A lysine, with its long hydrocarbon stem and charged tip, sits in a loop between strands of the HutD family protein from Acetobacter. That loop and the neighboring strands form the target site for a 120-residue nanobody.

Target sequence: MWQRQCLSEIRAQPWRNGQGVTRLIAEETTSGAGLQWRLSVADILNDAPFSRFRGWWRYFAILSQGEVALSAKDKSWCHLIKNKNSPIEFSGDEDVLSACSAGGVQALNLMIKDEKDNVKKIDFSFFDKQFSFSGKNKGTQRVFIFPSVGRWVLSRNDSSDMRLLPGEVWNCVVSDNSENILIPQEKESSLFRIIL

Starting nanobody: QVQLQESGGGLVQPGGSLRLSCAASGSVPFIFFMGWYRQAPGKQREQVATIQIANVTDYADSVKGRFTISRDNAKNTVYLQMNSLKPEDTAVYYCNAGYLLGYSKKGESWGQGTQVTVSS

In silico complex, binder last:
Amino acid sequence: MWQRQCLSEIRAQPWRNGQGVTRLIAEETTSGAGLQWRLSVADILNDAPFSRFRGWWRYFAILSQGEVALSAKDKSWCHLIKNKNSPIEFSGDEDVLSACSAGGVQALNLMIKDEKDNVKKIDFSFFDKQFSFSGKNKGTQRVFIFPSVGRWVLSRNDSSDMRLLPGEVWNCVVSDNSENILIPQEKESSLFRIIL
Amino acid sequence: QVQLQESGGGLVQPGGSLRLSCAASGSVPFIFFMGWYRQAPGKQREQVATIQIANVTDYADSVKGRFTISRDNAKNTVYLQMNSLKPEDTAVYYCNAGYLLGYSKKGESWGQGTQVTVSS
């Protein structure tokens, strides 16, 4: 069953450096092994260094209007990222600097414990056209959908159509063969899908 | 393309001060760093100071405590305040900027240089 949350209703917590806030969407902890992954949405309010997370792998995307530059402090890479770009990924051990457009941006962050099998299981994808997926031959999957631009319809053969809007997160545990079809309603549409 | 114009060079006595400016103009993309390099006669060009996004600065050891780099993002301008100047600071000073042309495509521009001469 697909569940909807409005991002604005999720508690925002300030960063340690005061340059942004984070909304925790979900996380998973394994008994005896600790935190395995954390999914969050950040409001990046000012230019700032990112916090380092030793031993973690990071995925980063933009949900809102505007743009952000991310640059390794050693200048080895730099990207200018908008809400129509695929997520970027980098080690949580890196020193990374950010600069955002006026008014800030809202970003989607996924941190994965940097262990061999964890990173291989992640599918963090960008879509700007109709697509579908199911649990067929995949086992049980936790799926999150973040519409970023435009309205979307989620269609299933076993339920009424669901309307997905920017500013929402939708999640489901998917394990059956039923198709989930995501249909954009405008020419300028995008969303992010995360399968964990 | 980014065009860089330096100013503020000149002749100064040891212990004196100068302020260099470098303005970026043209169709200006996203500039993710600016900096100053210098080249003395018979020597290789060396980094003096850089300033990145989030105002992260880096200085050559030879100028730490004497030089200060700053930027005005609204004017796309970088400044180098040079205090306690020494004869060994004599060089042509070049402005440099790194910029993004898109998602990951980078560009780089250099100014024509401005002469700084420290001599009694």

All structures and outcomes here are computational predictions about the binding interface, not measurements. Numbering runs sequentially along each chain rather than following an antibody scheme. Replacements are always in the binder, mostly in its CDR loops, and each variant is compared with the parent sequence, the best design so far.

## Variant 1: position 103

In CDR3, Tyr103 touches target His79, Asn85 and Ile88 and shares a backbone hydrogen bond with Leu80. What does p.Tyr103Pro do?

Result: The replacement is computed to be favorable and joins the parent sequence. Proline cannot donate a backbone hydrogen bond and only grazes target Cys78, His79 and Leu80, while binder Ile53 gains target Ser71. The contacts hardly explain the gain; a stiffer loop may contribute.

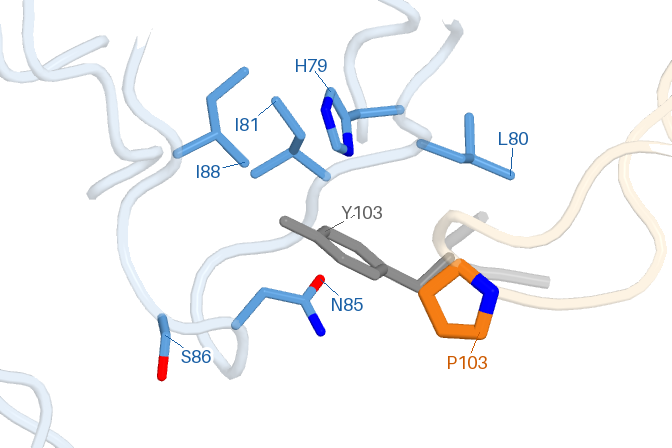
The p.Tyr103Pro replacement near target His79, Leu80 and Asn85, with the old side chain gray, the new orange and target residues blue. Dashes in these pictures mark polar contacts in a single prediction; only those that persist from model to model count as bonds in the text.

## Variant 2: positions 52 and 53

In CDR2, Gln52 hydrogen-bonds to the target's Lys73 backbone and touches Lys75 and Leu97. Ile53 meets target Ala69, Ser71 and Leu97 through Ala99. How do p.Gln52Pro and p.Ile53Phe fare?

Result: By the model, this variant is far less likely to bind, and it has no reliable placement. Proline may distort the loop, or phenylalanine may crowd the strands.

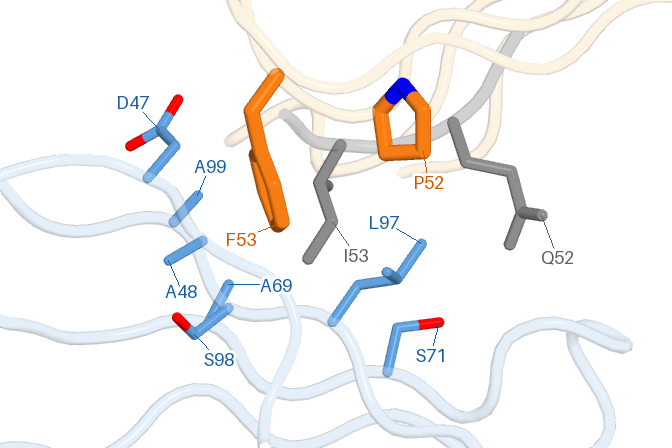
Replacements p.Gln52Pro and p.Ile53Phe near target Ala69, Ser71 and Leu97.

## Variant 3: positions 52 and 104

Gln52 bonds to the target's Lys73 backbone, while Ser104 in CDR3 brushes Cys78 and His79. What follows from p.Gln52Leu with p.Ser104Leu?

Result: The pair is computed to be strongly unfavorable, leaving the binding position uncertain. Leucine at 52 cannot make glutamine's hydrogen bond and may offer too little surface in exchange.

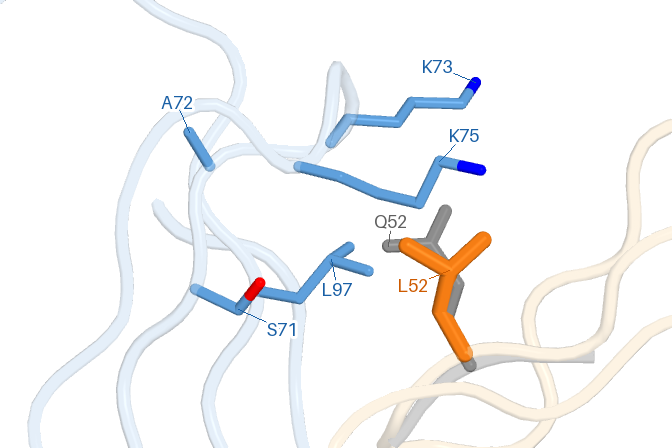
The p.Gln52Leu replacement beside target Lys73, Lys75 and Leu97.

## Variant 4: positions 32 and 104

Phe32 in CDR1 rests against target Cys78, and Ser104 lightly touches Cys78 and His79. What about p.Phe32Asn with p.Ser104Leu?

Result: The model rates this variant less likely to bind. Asn32 hydrogen-bonds to target Ser71, as does Gln52, which lets go of Lys73; Leu104 touches His79. The new bonds apparently do not repay the lost ring. Since Leu104 permits a defined complex here, suspicion in variant 3 falls on Leu52.

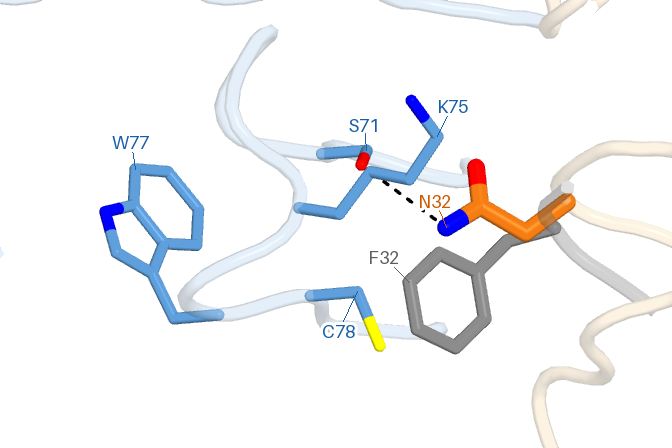
The p.Phe32Asn replacement near target Ser71 and Cys78.

## Variant 5: positions 30 and 33

In CDR1, Phe30 contacts target Ala69 and Cys78, and Phe33 lies against Lys75. How does the binder respond to p.Phe30Ile and p.Phe33Asp?

Result: The change is computed to be very unfavorable, with no dependable complex. Aspartate could in principle pair with lysine, but losing either ring may cost more.

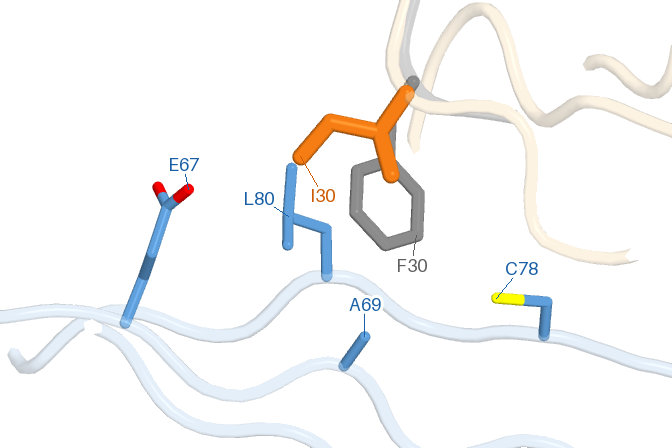
The p.Phe30Ile replacement, laid onto the earlier design's pose, near target Ala69, Cys78 and Leu80.

## Variant 6: positions 103 and 104

Pro103 and Ser104 both skim target Cys78 and His79, and Pro103 also Leu80. What do p.Pro103Leu and p.Ser104Glu bring?

Result: Predicted binding is about unchanged, and the parent sequence stays. Leu103 restores the backbone bond to target Leu80, and Glu104 touches His79. That bond seems not to be decisive.

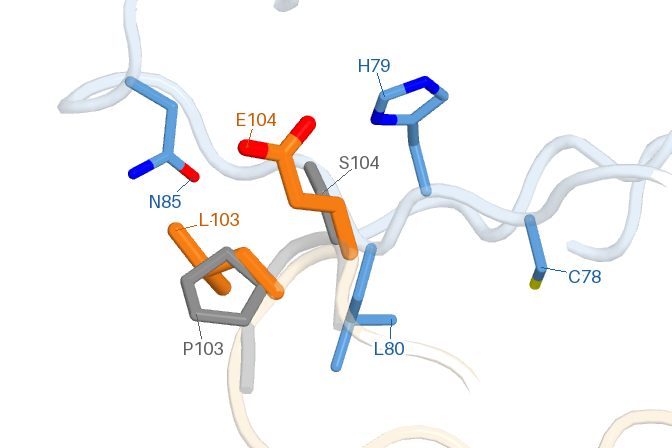
Replacements p.Pro103Leu and p.Ser104Glu beside target His79 and Leu80.

## Variant 7: positions 32 and 54

Phe32 touches target Cys78, and Ala54 in CDR2 touches Asp47. What is the effect of p.Phe32His with p.Ala54Pro?

Result: Binding becomes much less likely, by the model, which cannot settle on an arrangement. Histidine's more polar ring may suit the strand poorly, or proline may strain CDR2.

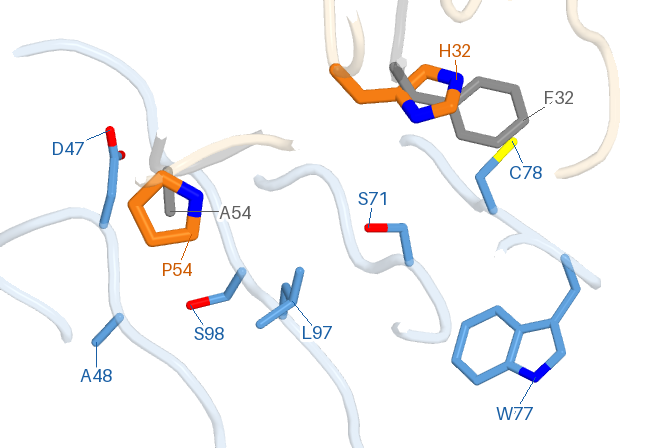
Replacements p.Phe32His and p.Ala54Pro near target Cys78 and Asp47.

## Variant 8: positions 33 and 52

Phe33 and Gln52 both contact target Lys75. How do p.Phe33Met and p.Gln52Arg compare?

Result: Together they are computed to be highly unfavorable, and no trustworthy complex emerges. Methionine lacks a flat face, and arginine brings positive charge toward target Lys73 and Lys75; either could be responsible.

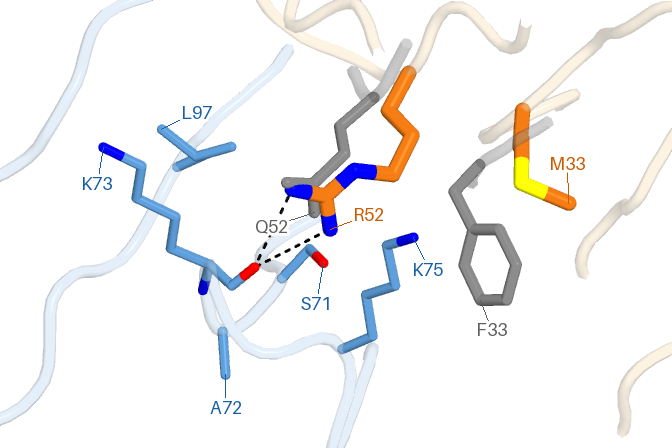
Replacements p.Phe33Met and p.Gln52Arg near target Lys73 and Lys75.

## Variant 9: positions 52 and 100

Gln52 meets target Lys73, Lys75 and Leu97, while Leu100 in CDR3 meets Cys78 and Leu80. What happens with p.Gln52Trp and p.Leu100Trp?

Result: This variant is less likely to bind, by the model. Trp52 keeps the same partners without the hydrogen bond, and Trp100 adds target His79. Binder Phe32 spreads onto Ala69 through Ser71, while Ile53 loses Ser71. Despite the added contacts, one or both rings may be too bulky.

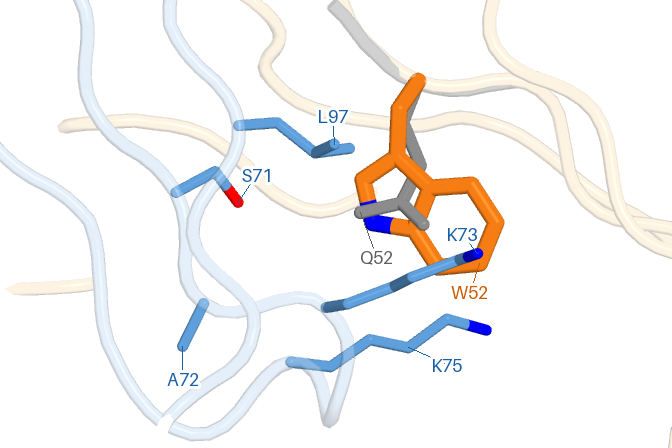
The p.Gln52Trp replacement beside target Lys73, Lys75 and Leu97.

## Variant 10: position 104

Ser104 makes only glancing contact with target Cys78 and His79. What does p.Ser104Gln change?

Result: The replacement is computed to be neutral and is not kept. Glutamine merely brushes target His79, suggesting a position at the rim of the interface.

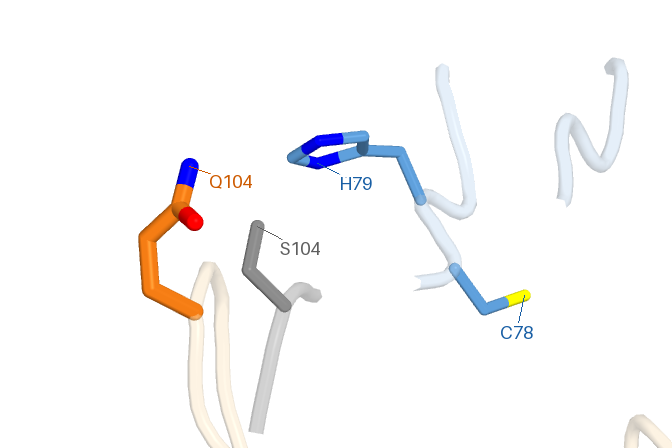
The p.Ser104Gln replacement near target Cys78 and His79.

## Variant 11: positions 30 and 52

Phe30 touches target Ala69 and Cys78; Gln52 bonds to the Lys73 backbone and touches Lys75 and Leu97. Where do p.Phe30Tyr and p.Gln52Phe lead?

Result: The model finds this variant more likely to bind, and it becomes the parent sequence. Tyr30 covers target Ala69 and Leu80, and Phe52 lies against Lys73, Lys75 and Leu97. Binder Tyr37 and Thr50 gain hydrogen bonds to Lys75, and Phe32 reaches Ser71. A medium-sized ring may fit the lysine stems better than leucine or tryptophan, though neither replacement is tested alone.

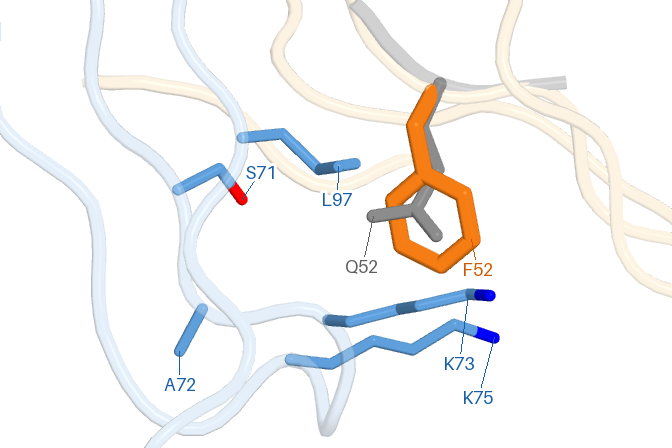
The p.Gln52Phe replacement beside target Lys73, Lys75 and Leu97.

## Variant 12: position 33

Phe33 rests on target Lys75. What comes of p.Phe33Ala?

Result: This lone replacement is computed to be severely unfavorable, and the binder can no longer be placed with confidence. The ring probably supports the lysine's stem, so its loss may also explain variants 5 and 8.

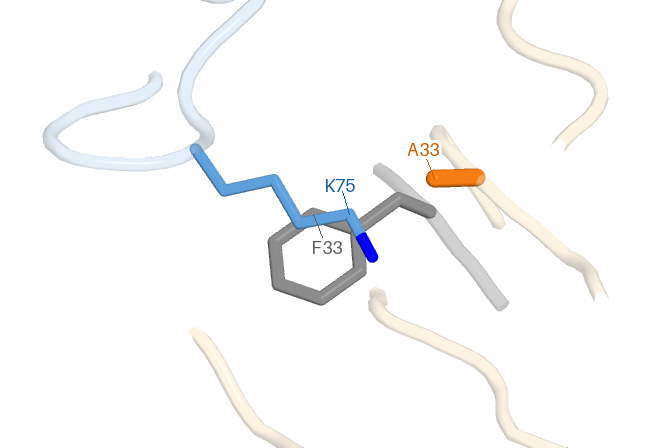
The p.Phe33Ala replacement near target Lys75.

## Variant 13: position 54

Ala54 contacts target Asp47. How does p.Ala54Gly fare?

Result: By the model, binding is about as likely as before, so alanine stays. Glycine faintly touches target Asp47, Ser98 and Ala99; the methyl group seems to add little.

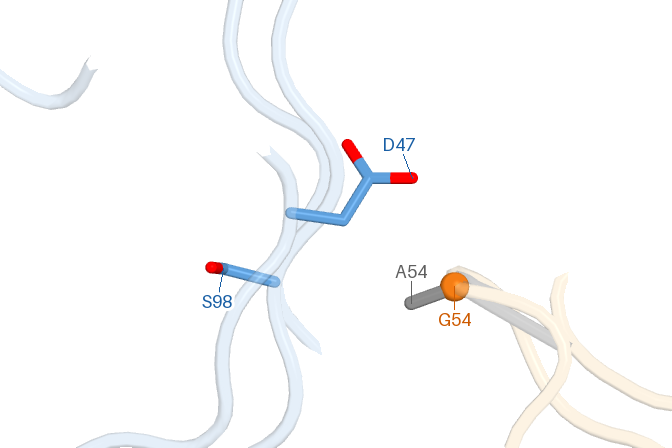
The p.Ala54Gly replacement near target Asp47 and Ser98.

## Variant 14: positions 32 and 53

Phe32 now spans target Ala69 through Ser71, Cys78 and His79, while Ile53 covers Ala69 and Leu97 through Ala99. What do p.Phe32Leu and p.Ile53Thr do?

Result: The pair is computed to be unfavorable. Leu32 retains only target Ser71 and Cys78, and Thr53 touches Ala99 and bonds to the Ser98 backbone. Binder Tyr30 gains a hydrogen bond to Glu67, but Thr50 loses Lys75. Reduced nonpolar coverage probably outweighs the new bonds.

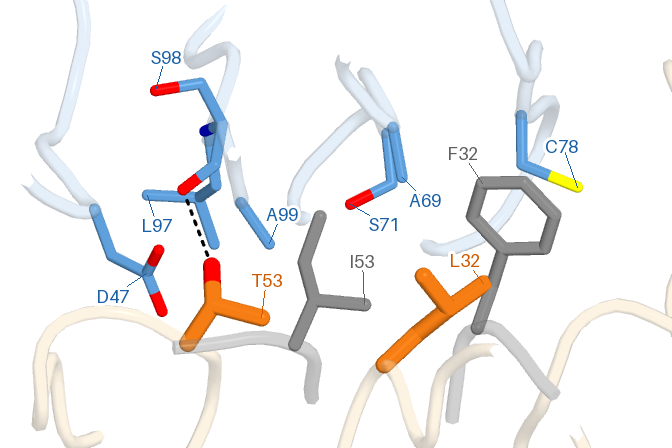
Replacements p.Phe32Leu and p.Ile53Thr near target Ser71, Cys78 and Ser98.

## Variant 15: positions 53 and 56

Ile53 lies across target Ala69 and Leu97 through Ala99, and Val56 in CDR2 also touches Leu97. What about p.Ile53Tyr with p.Val56Gln?

Result: The model makes binding far less likely. Tyr53 keeps only target Ala99 and Gln56 still touches Leu97, while binder Ser104 gains a hydrogen bond to His79. As in variant 2, a ring may not fit where isoleucine does.

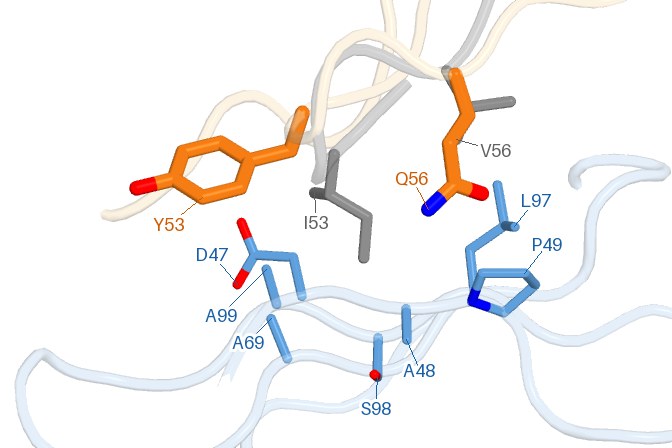
Replacements p.Ile53Tyr and p.Val56Gln near target Leu97 and Ala99.

## Variant 16: positions 32 and 99

Phe32 bridges the target strands carrying Ala69 and Cys78, and binder Tyr99 in CDR3 grazes Cys78. What follows from p.Phe32Thr with p.Tyr99Arg?

Result: The outcome is computed to be strongly unfavorable, with the binder's position unresolved. Threonine is probably too small to bridge the strands, although arginine may share the blame.

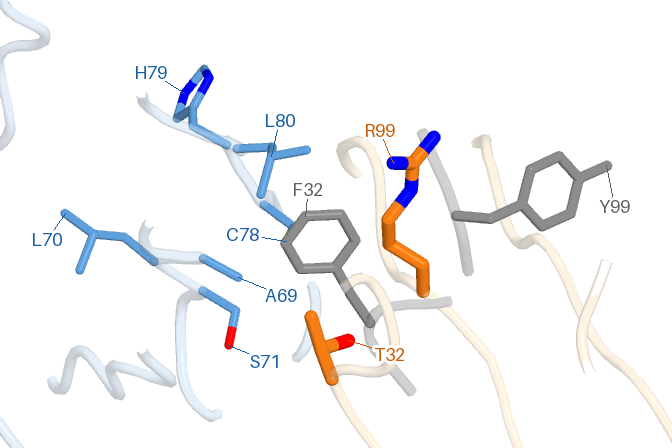
Replacements p.Phe32Thr and p.Tyr99Arg near target Ala69, Ser71 and Cys78.

## Variant 17: positions 33 and 107

Phe33 contacts target Lys75, while Gly107 in CDR3 has no lasting target partner. How do p.Phe33Tyr and p.Gly107Gln perform?

Result: This variant is more likely to bind, by the model, and both replacements enter the parent sequence. Tyr33 keeps a ring against target Lys75, and Gln107 makes no consistent contact. The contacts do not explain the gain.

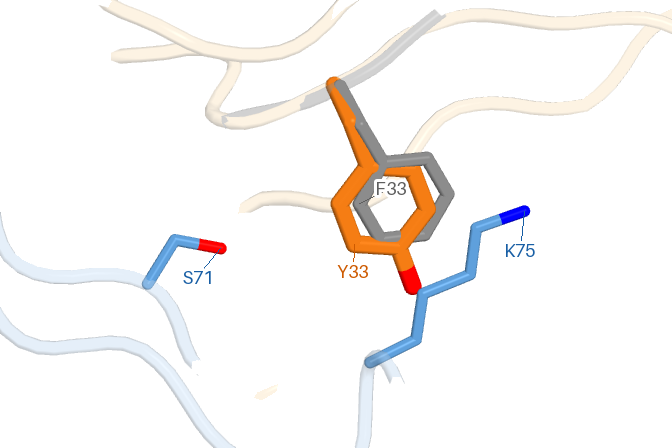
The p.Phe33Tyr replacement near target Ser71 and Lys75.

## Variant 18: positions 30 and 100

Tyr30 covers target Ala69 and Leu80, and Leu100 covers Cys78 through Leu80. What is the effect of p.Tyr30Gly with p.Leu100Glu?

Result: The combination is computed to be unfavorable. Gly30 loses regular contact, while Glu100 touches target His79 and hydrogen-bonds to the Leu80 backbone. Uncovering the nonpolar surface around Leu80 is the likely cost.

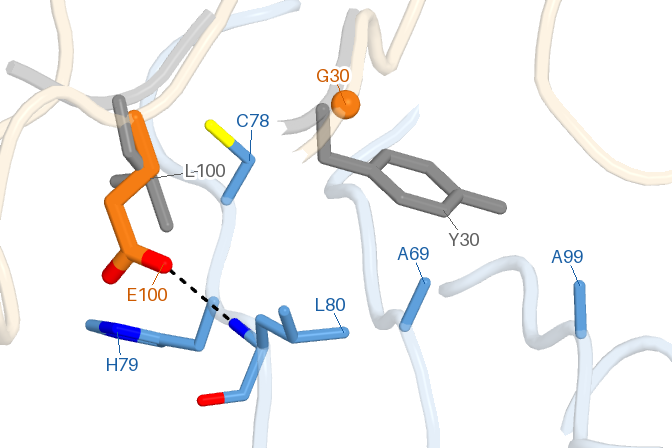
Replacements p.Tyr30Gly and p.Leu100Glu near target Ala69, His79 and Leu80.

## What this target wants

The best design is variant 17, carrying p.Phe30Tyr, p.Phe33Tyr, p.Gln52Phe, p.Tyr103Pro and p.Gly107Gln. By the model, it is far more likely to bind than the starting nanobody, and its interface is confidently predicted.

Final nanobody: QVQLQESGGGLVQPGGSLRLSCAASGSVPYIFYMGWYRQAPGKQREQVATIFIANVTDYADSVKGRFTISRDNAKNTVYLQMNSLKPEDTAVYYCNAGYLLGPSKKQESWGQGTQVTVSS

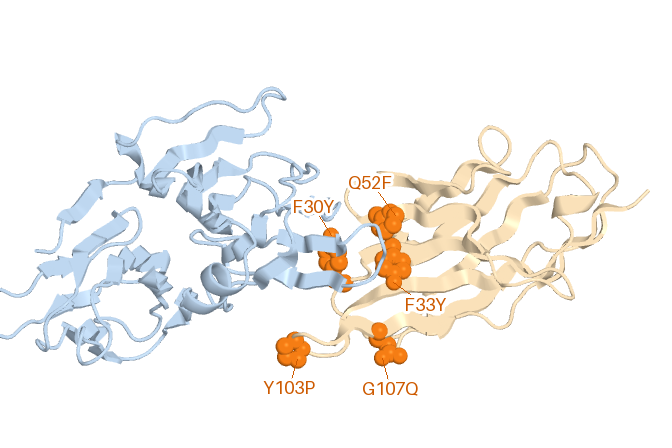
The whole final complex, with the target pale blue, the binder pale orange and side chains that differ from the start as orange spheres.

The predictions favor surrounding target Lys75 with rings at binder positions 33 (tyrosine or phenylalanine) and 52 (phenylalanine), plus hydrogen bonds from Tyr37 and Thr50. Binder Lys106 also bonds to that lysine's backbone and touches Trp77 and Cys78. Across the strands, they favor nonpolar coverage: Phe32 between target Ala69 and Cys78, branched Ile53 and Val56 by Leu97, and Tyr30 and Leu100 around Leu80. Binder position 104 accepts glutamine and 54 accepts glycine, while 103 does better with proline than tyrosine.

The predictions argue against removing the ring at 33 and, less firmly because those replacements come in pairs, against smaller or polar residues at 32, rings at 53, and proline, leucine, arginine or tryptophan at 52. Trading nonpolar coverage of the strands for extra hydrogen bonds is not computed to pay.